Side Chain Substitutions in a Minibinder for a DsrE Family Protein

The target was a DsrE family protein from an Acidimicrobiia bacterium, and the binder was a helical minibinder of 69 residues.

Target sequence: MNKRKIIFYSSTGPDADDGAWRAFRYAERAANADVEAEIVLVGPATGLMRRDARNRLEGKVRDSVDAVLAMDVPIWLSPGCAEYRGVTDVDLKETGAAVREMGEMFQDIAAGAQLFPCDS

Starting binder sequence: SMSKRIDKVMENVDLSDADAIDSALNIVRAAIKQNKMQATGKNKKEAAKLQKKYKKAEKRLEKELKKLS

Modelled complex:
């Protein structure tokens, strides 16, 4: 069996009371353990890639997001959600994140990727 | 890898835009912190090499930011 990818899935955004750090911290830990990891952000979580939102982050959320942004972990945003939340091409360039149709995530799952839902 | 990611950050940053430089600084500083935390006796030489690389990137960005202010 070859190396298996884990997709850390989050809808928890920058304005939530808690939980926005989970997908990032878990992806960081997985990657540091040599597990192939990536992050899928949907809904409010796509807003975490905006520069203004990132500048407002503090504590664990800030630390976990910044750590992942320094790593070679893919971050995928659902296109409609990212557009609705005002994620710009500049935001994508700075973070290294990209938009990707959700169908591609499901194709990855069908091919053996494991989906790890992160609680909001 | 973190090293390749930081290469890309430095390659892409708009050095005429102070806000872009500040964003890049945040990421480079996270790399410095993470590399220091992950350093062990087993990888000590590589970690020291990477630390030097990331601190050089940080200093470059700080210098460019000063030019704009």
């Amino acid at each position: 069996m070859n190396k298996r990818k884990i997709i850390f899935y989050s809808s928890t955004g920058p304005d939530a009371d808690d939980g926005a750090w989970r997908a990032f911290r878990y992806a960081e830990r997985a990657a540091n353990a040599d597990v192939e990891a990536e992050i899928v952000l949907v809904g409010p979580a796509t807003g975490l890639m905006r520069r203004d939102a990132r500048n407002r982050l503090e504590g664990k959320v800030r630390d976990s997001v910044d750590a992942v942004l320094a790593m070679d972990v893919p971050i995928w945003l659902s296109p409609g959600c990212a557009e609705y939340r005002g994620v710009t091409d500049v935001d994508l360039k700075e973070t290294g994140a990209a938009v990707r149709e959700m169908g591609e995530m499901f194709q990855d799952i069908a091919a053996g990727a494991q989906l790890f839902p992160c609680d909001s | 890898s973190m090293s390749k990611r930081i290469d890309k950050v430095m390659e892409n940053v708009d050095l005429s835009d102070a806000d872009a430089i500040d964003s890049a600084l945040n990421i480079v500083r996270a790399a410095i912190k993470q590399n220091k935390m992950q350093a062990t006796g087993k990888n000590k030489k590589e970690a020291a090499k990477l630390q030097k690389k990331y601190k050089k990137a940080e200093k470059r960005l700080e210098k460019e930011l000063k030019k704009l202010s």

The site on the target was mostly helical, with charged residues such as R51, D66 and E94 alongside the nonpolar A67, L69, A70 and M71. The binder met it chiefly through helices 1 and 2. All structures and binding outcomes described here were predicted by computer, and none was measured. Each step altered the parent sequence, meaning the best design up to that point.

The first step changed R to F at binder position 5, and predicted affinity was greatly lowered relative to the parent sequence. From helix 1, R5 had hydrogen bonded to the backbone of target L69, E94 and T95 while resting against A70 and M71. Phenylalanine has no side chain donors for such bonds, which may explain why the variant could not be reliably placed on the target.

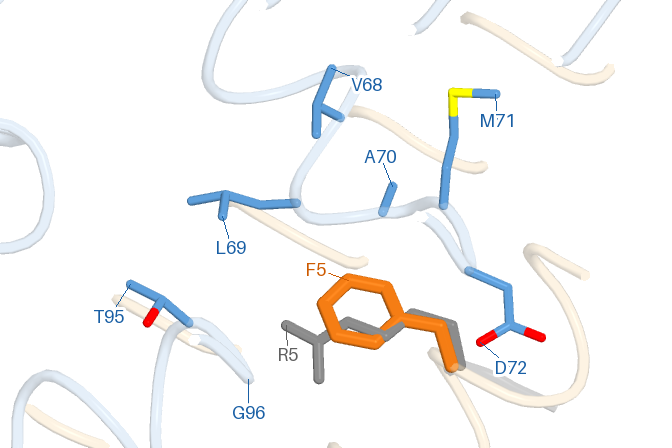
R to F at position 5 is overlaid on the parent's pose near target L69, A70, M71 and T95, with the old side chain gray, the new one orange and target residues blue. These views use one predicted model apiece and draw its polar contacts as dashes; the description keeps to bonds found in a majority of the models.

When R to S at position 5 and A to M at position 20 were tested together, the prediction came out far behind the parent sequence. No dependable binding arrangement emerged. Serine was probably too short to replace the bonds of R5, and methionine may have been crowded in helix 2, where A20 had only grazed target R51 and E94. The two effects could not be separated.

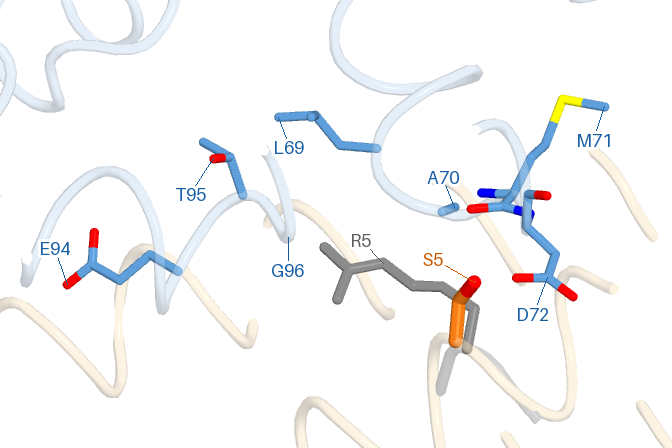
R to S at position 5 is overlaid on the parent's pose near target L69, E94 and T95.

Predicted binding after I to F at position 27 was much weaker. In helix 2, I27 had nestled against target L69 and A70, whereas the variant's placement was uncertain. Both side chains are hydrophobic, so the rigid ring was presumably the wrong size or shape.

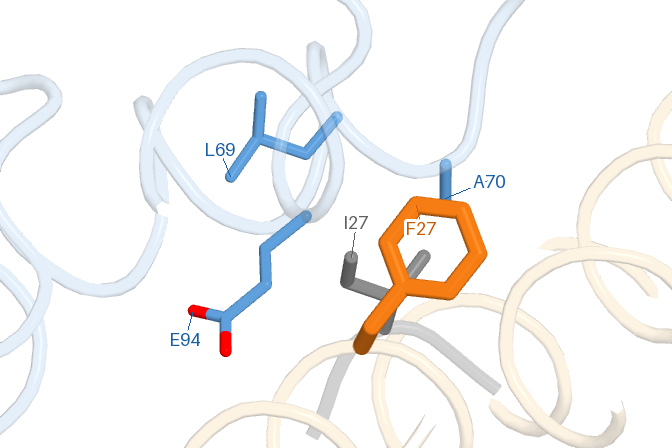
I to F at position 27 is shown with target L69, A70 and E94.

Next came I to L at position 6, and modeled binding deteriorated sharply. I6, in helix 1, had no consistent target contact, while L6 leaned against target A70. Meanwhile, binder Q34 lost its contacts with target A67 and hydrogen bonded to E28 instead. Even an isomeric side chain may thus have shifted how the helices sat.

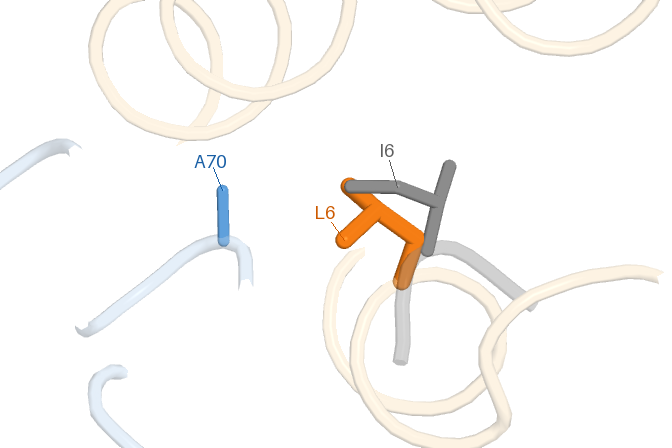
I to L at position 6 is shown with target A70.

The modeled complex suggested that R to Y at position 5 greatly loosened binding. No trustworthy arrangement was found, and a single hydroxyl seemed a poor replacement for a guanidinium group serving several backbone acceptors. The original parent sequence was kept.

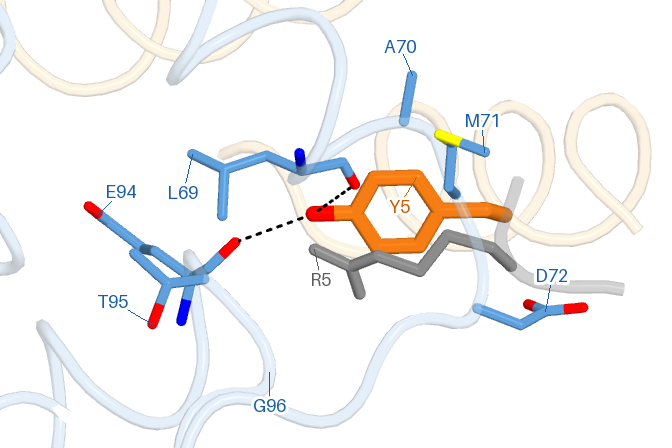
R to Y at position 5 is shown with target L69, A70, M71, E94 and T95.

With A to D introduced at position 20, predicted affinity fell steeply. Alanine had lain just within reach of target R51 and E94, but the aspartate variant could not be positioned with confidence. Repulsion from E94 or limited room may have outweighed any attraction to R51.

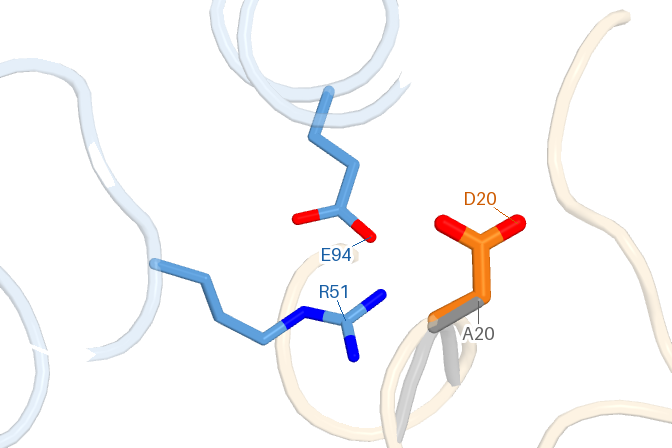
A to D at position 20 is overlaid on the parent's pose beside target R51 and E94.

The following step changed D to K at position 22, and predicted affinity was raised. D22, in helix 2, had made no lasting target contact, and K22 only brushed target N55. Elsewhere, binder R5 gained contact with target L69, and the backbone of binder D19 hydrogen bonded to N55. The benefit may have been indirect, with the charge reversal letting the helix settle differently. This variant became the parent sequence.

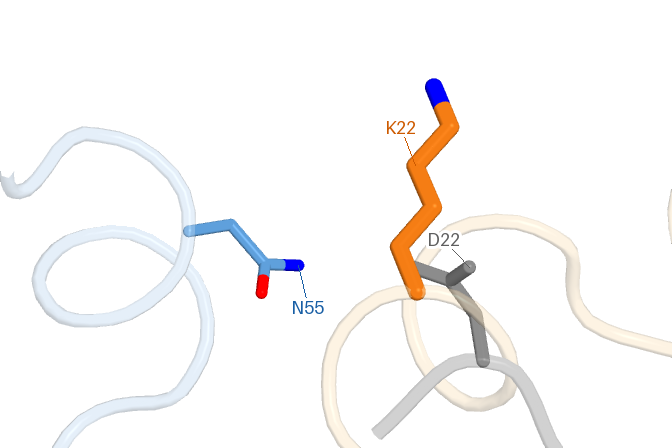
D to K at position 22 is shown with target N55.

When D to M at position 17 was tested, the prediction came out far behind the new parent sequence. D17, in the loop before helix 2, had formed a salt bridge with target R51. Uncharged methionine could not do so, a likely reason why the model gave no reliable complex.

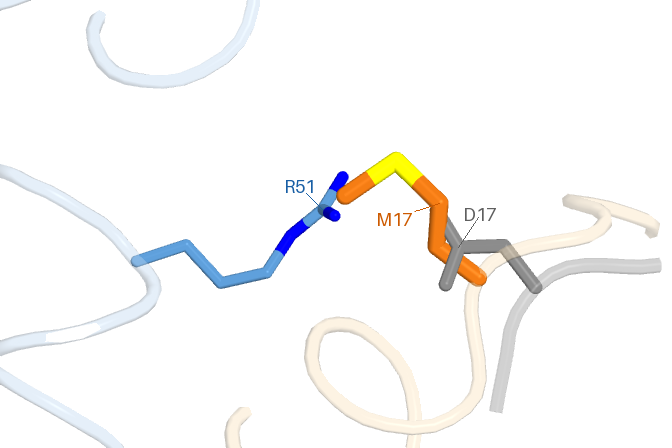
D to M at position 17 is overlaid on the parent's pose beside target R51.

Computed binding after Q to E at position 34 was much weaker. In helix 2, Q34 had hydrogen bonded to the backbone of target A67 and lain against A67 and M71. E34 bonded to target N32 instead, but sat close to E28, where like charges probably repelled. The bond from binder D19 to target N55 also disappeared.

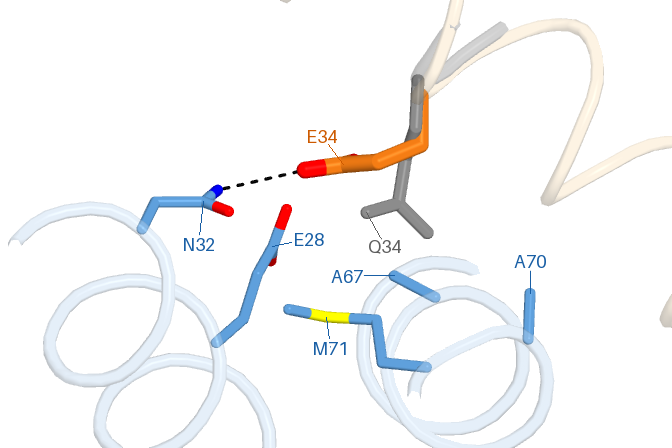
Q to E at position 34 is shown with target E28, N32, A67 and M71.

Another step changed Q to W at position 34, and predicted binding deteriorated greatly. The ring lay against target E28, N32 and M71, but the bond to A67 was gone, as was one between binder Q38 and target N32. Bulk apparently did not compensate for lost polar partners.

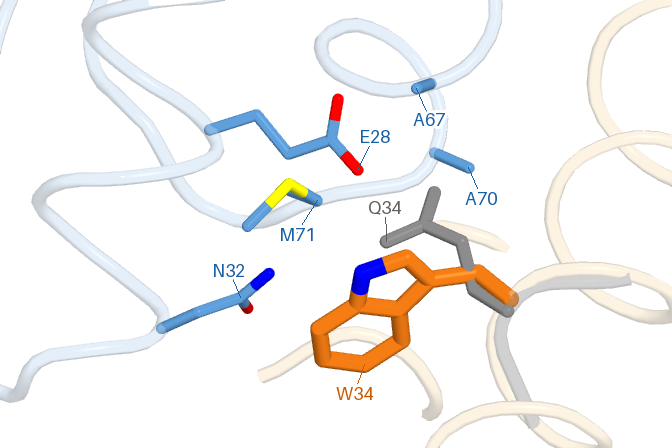
Q to W at position 34 is shown with target E28, N32, A67 and M71.

The modeled complex suggested that Q to R at position 34, together with M to K at position 37, tightened binding. R34 gave up the contacts with target A67 but formed a salt bridge with E28, hydrogen bonded to N32 and still touched M71. Binder Q38 lost its bond to N32. Position 37, also in helix 2, made no stable target contact before or after. Charge pairing with E28 was a plausible explanation, although neither substitution was tested alone. Both were carried into the parent sequence.

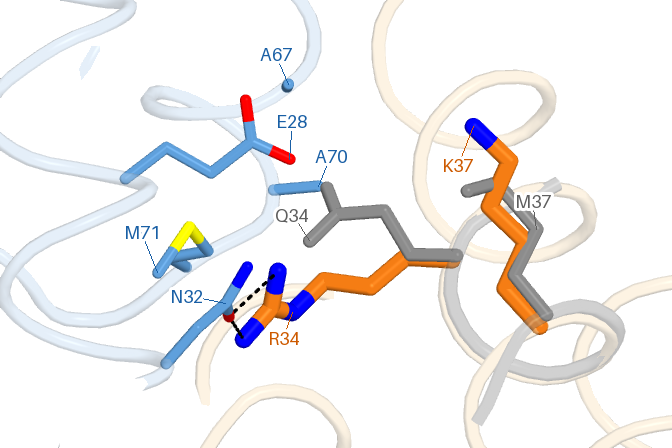
Q to R at position 34 and M to K at position 37 are shown with target E28, N32 and M71.

With S to N introduced at position 23, predicted affinity fell. In the parent sequence, this helix 2 serine hydrogen bonded to target R54. Asparagine bonded to both R54 and N55 and pressed against R51 and E94, but binder D19 lost its backbone bond to N55. The larger side chain may have displaced the helix despite its extra contacts.

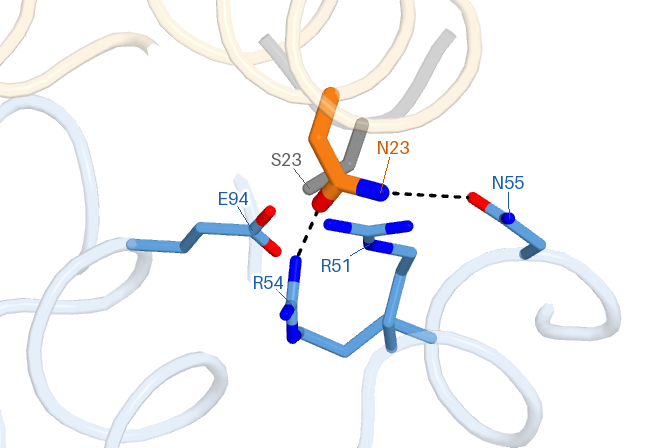
S to N at position 23 is shown with target R51, R54, N55 and E94.

The next step changed S to A at position 23, and predicted affinity was raised. Alanine surrendered the hydrogen bond and only skimmed target R51, R54 and N55. Its small size and strong helical preference may have mattered more than that bond. This variant became the parent sequence.

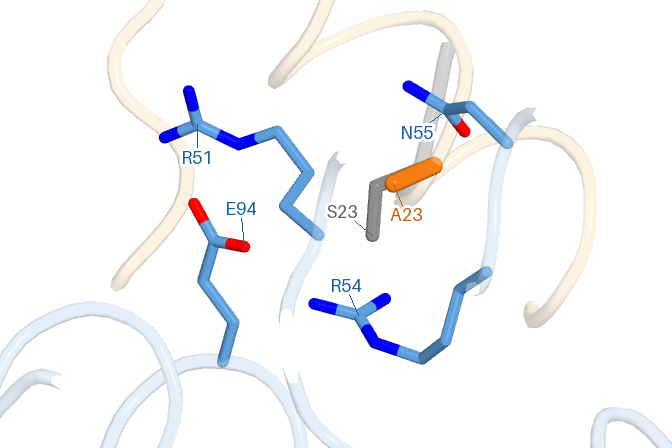
S to A at position 23 is shown with target R51, R54 and N55.

When N to Q at position 12 was tested, the prediction came out about level with the parent sequence. From helix 1, either amide touched target K93 and hydrogen bonded to its backbone. Farther away, binder K33 and R34 gained salt bridges to target D63, while R34 lost its contacts with N32 and M71 and approached the positive R25. These changes may have offset one another, and N12 was retained.

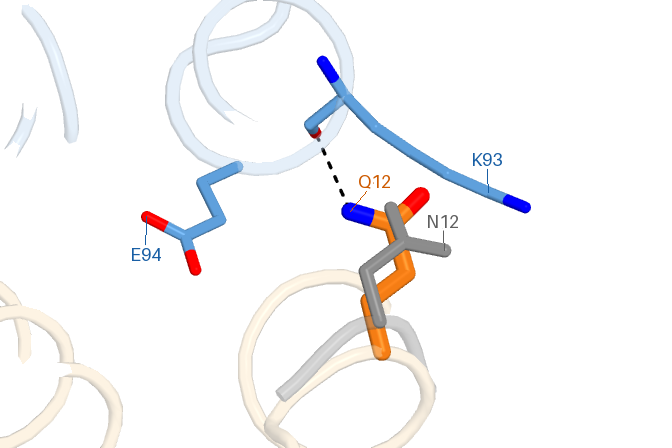
N to Q at position 12 is shown with target K93 and E94.

Predicted binding after A to V at position 23 was much weaker. Valine made fuller contact with target R51 and E94, but binder M2, N12 and D19 lost, respectively, a contact with target A70 and hydrogen bonds to K93 and N55. The branched side chain probably acted as a wedge.

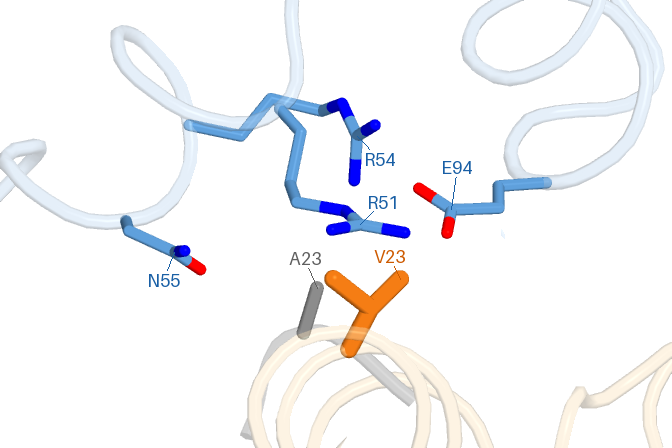
A to V at position 23 is shown with target R51, R54, N55 and E94.

A further step changed A to G at position 23, and modeled binding deteriorated. Of alanine's light contacts, only the one with target N55 remained. Glycine offered less surface and probably made the helix less stable, so alanine was kept.

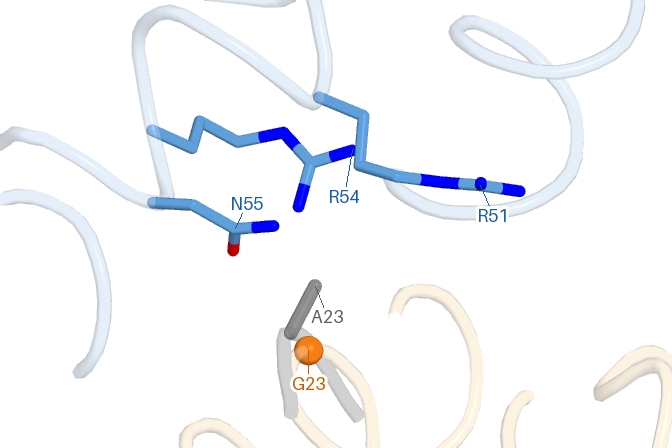
A to G at position 23 is shown with target R51, R54 and N55.

The best design overall therefore carried D to K at position 22, S to A at position 23, Q to R at position 34 and M to K at position 37. It was predicted to bind far better than the starting design, with a confidently modeled interface.

Final binder sequence: SMSKRIDKVMENVDLSDADAIKAALNIVRAAIKRNKKQATGKNKKEAAKLQKKYKKAEKRLEKELKKLS

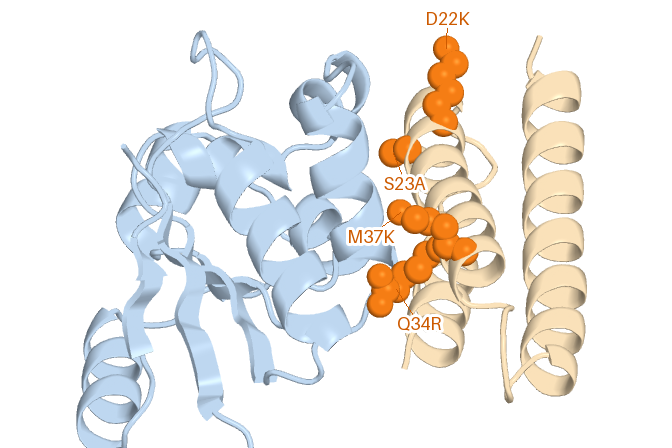
The whole final complex is shown with the target pale blue, the binder pale orange and the substituted side chains as orange spheres.

For this target, the predictions favored arginine at binder position 5 to bond with the backbone of target L69, E94 and T95, aspartate at 17 to pair with R51, and isoleucine at 27 to fit against L69 and A70. They also favored isoleucine at binder position 6, alanine at 20 and 23, and lysine at 22, while either amide served at 12. Arginine at 34, tested only alongside lysine at 37, complemented target E28 and N32. The predictions argued against aromatic rings at binder positions 5, 27 and 34, acids at 20 and 34, and either glycine or added bulk at 23, where extra contacts came with losses elsewhere.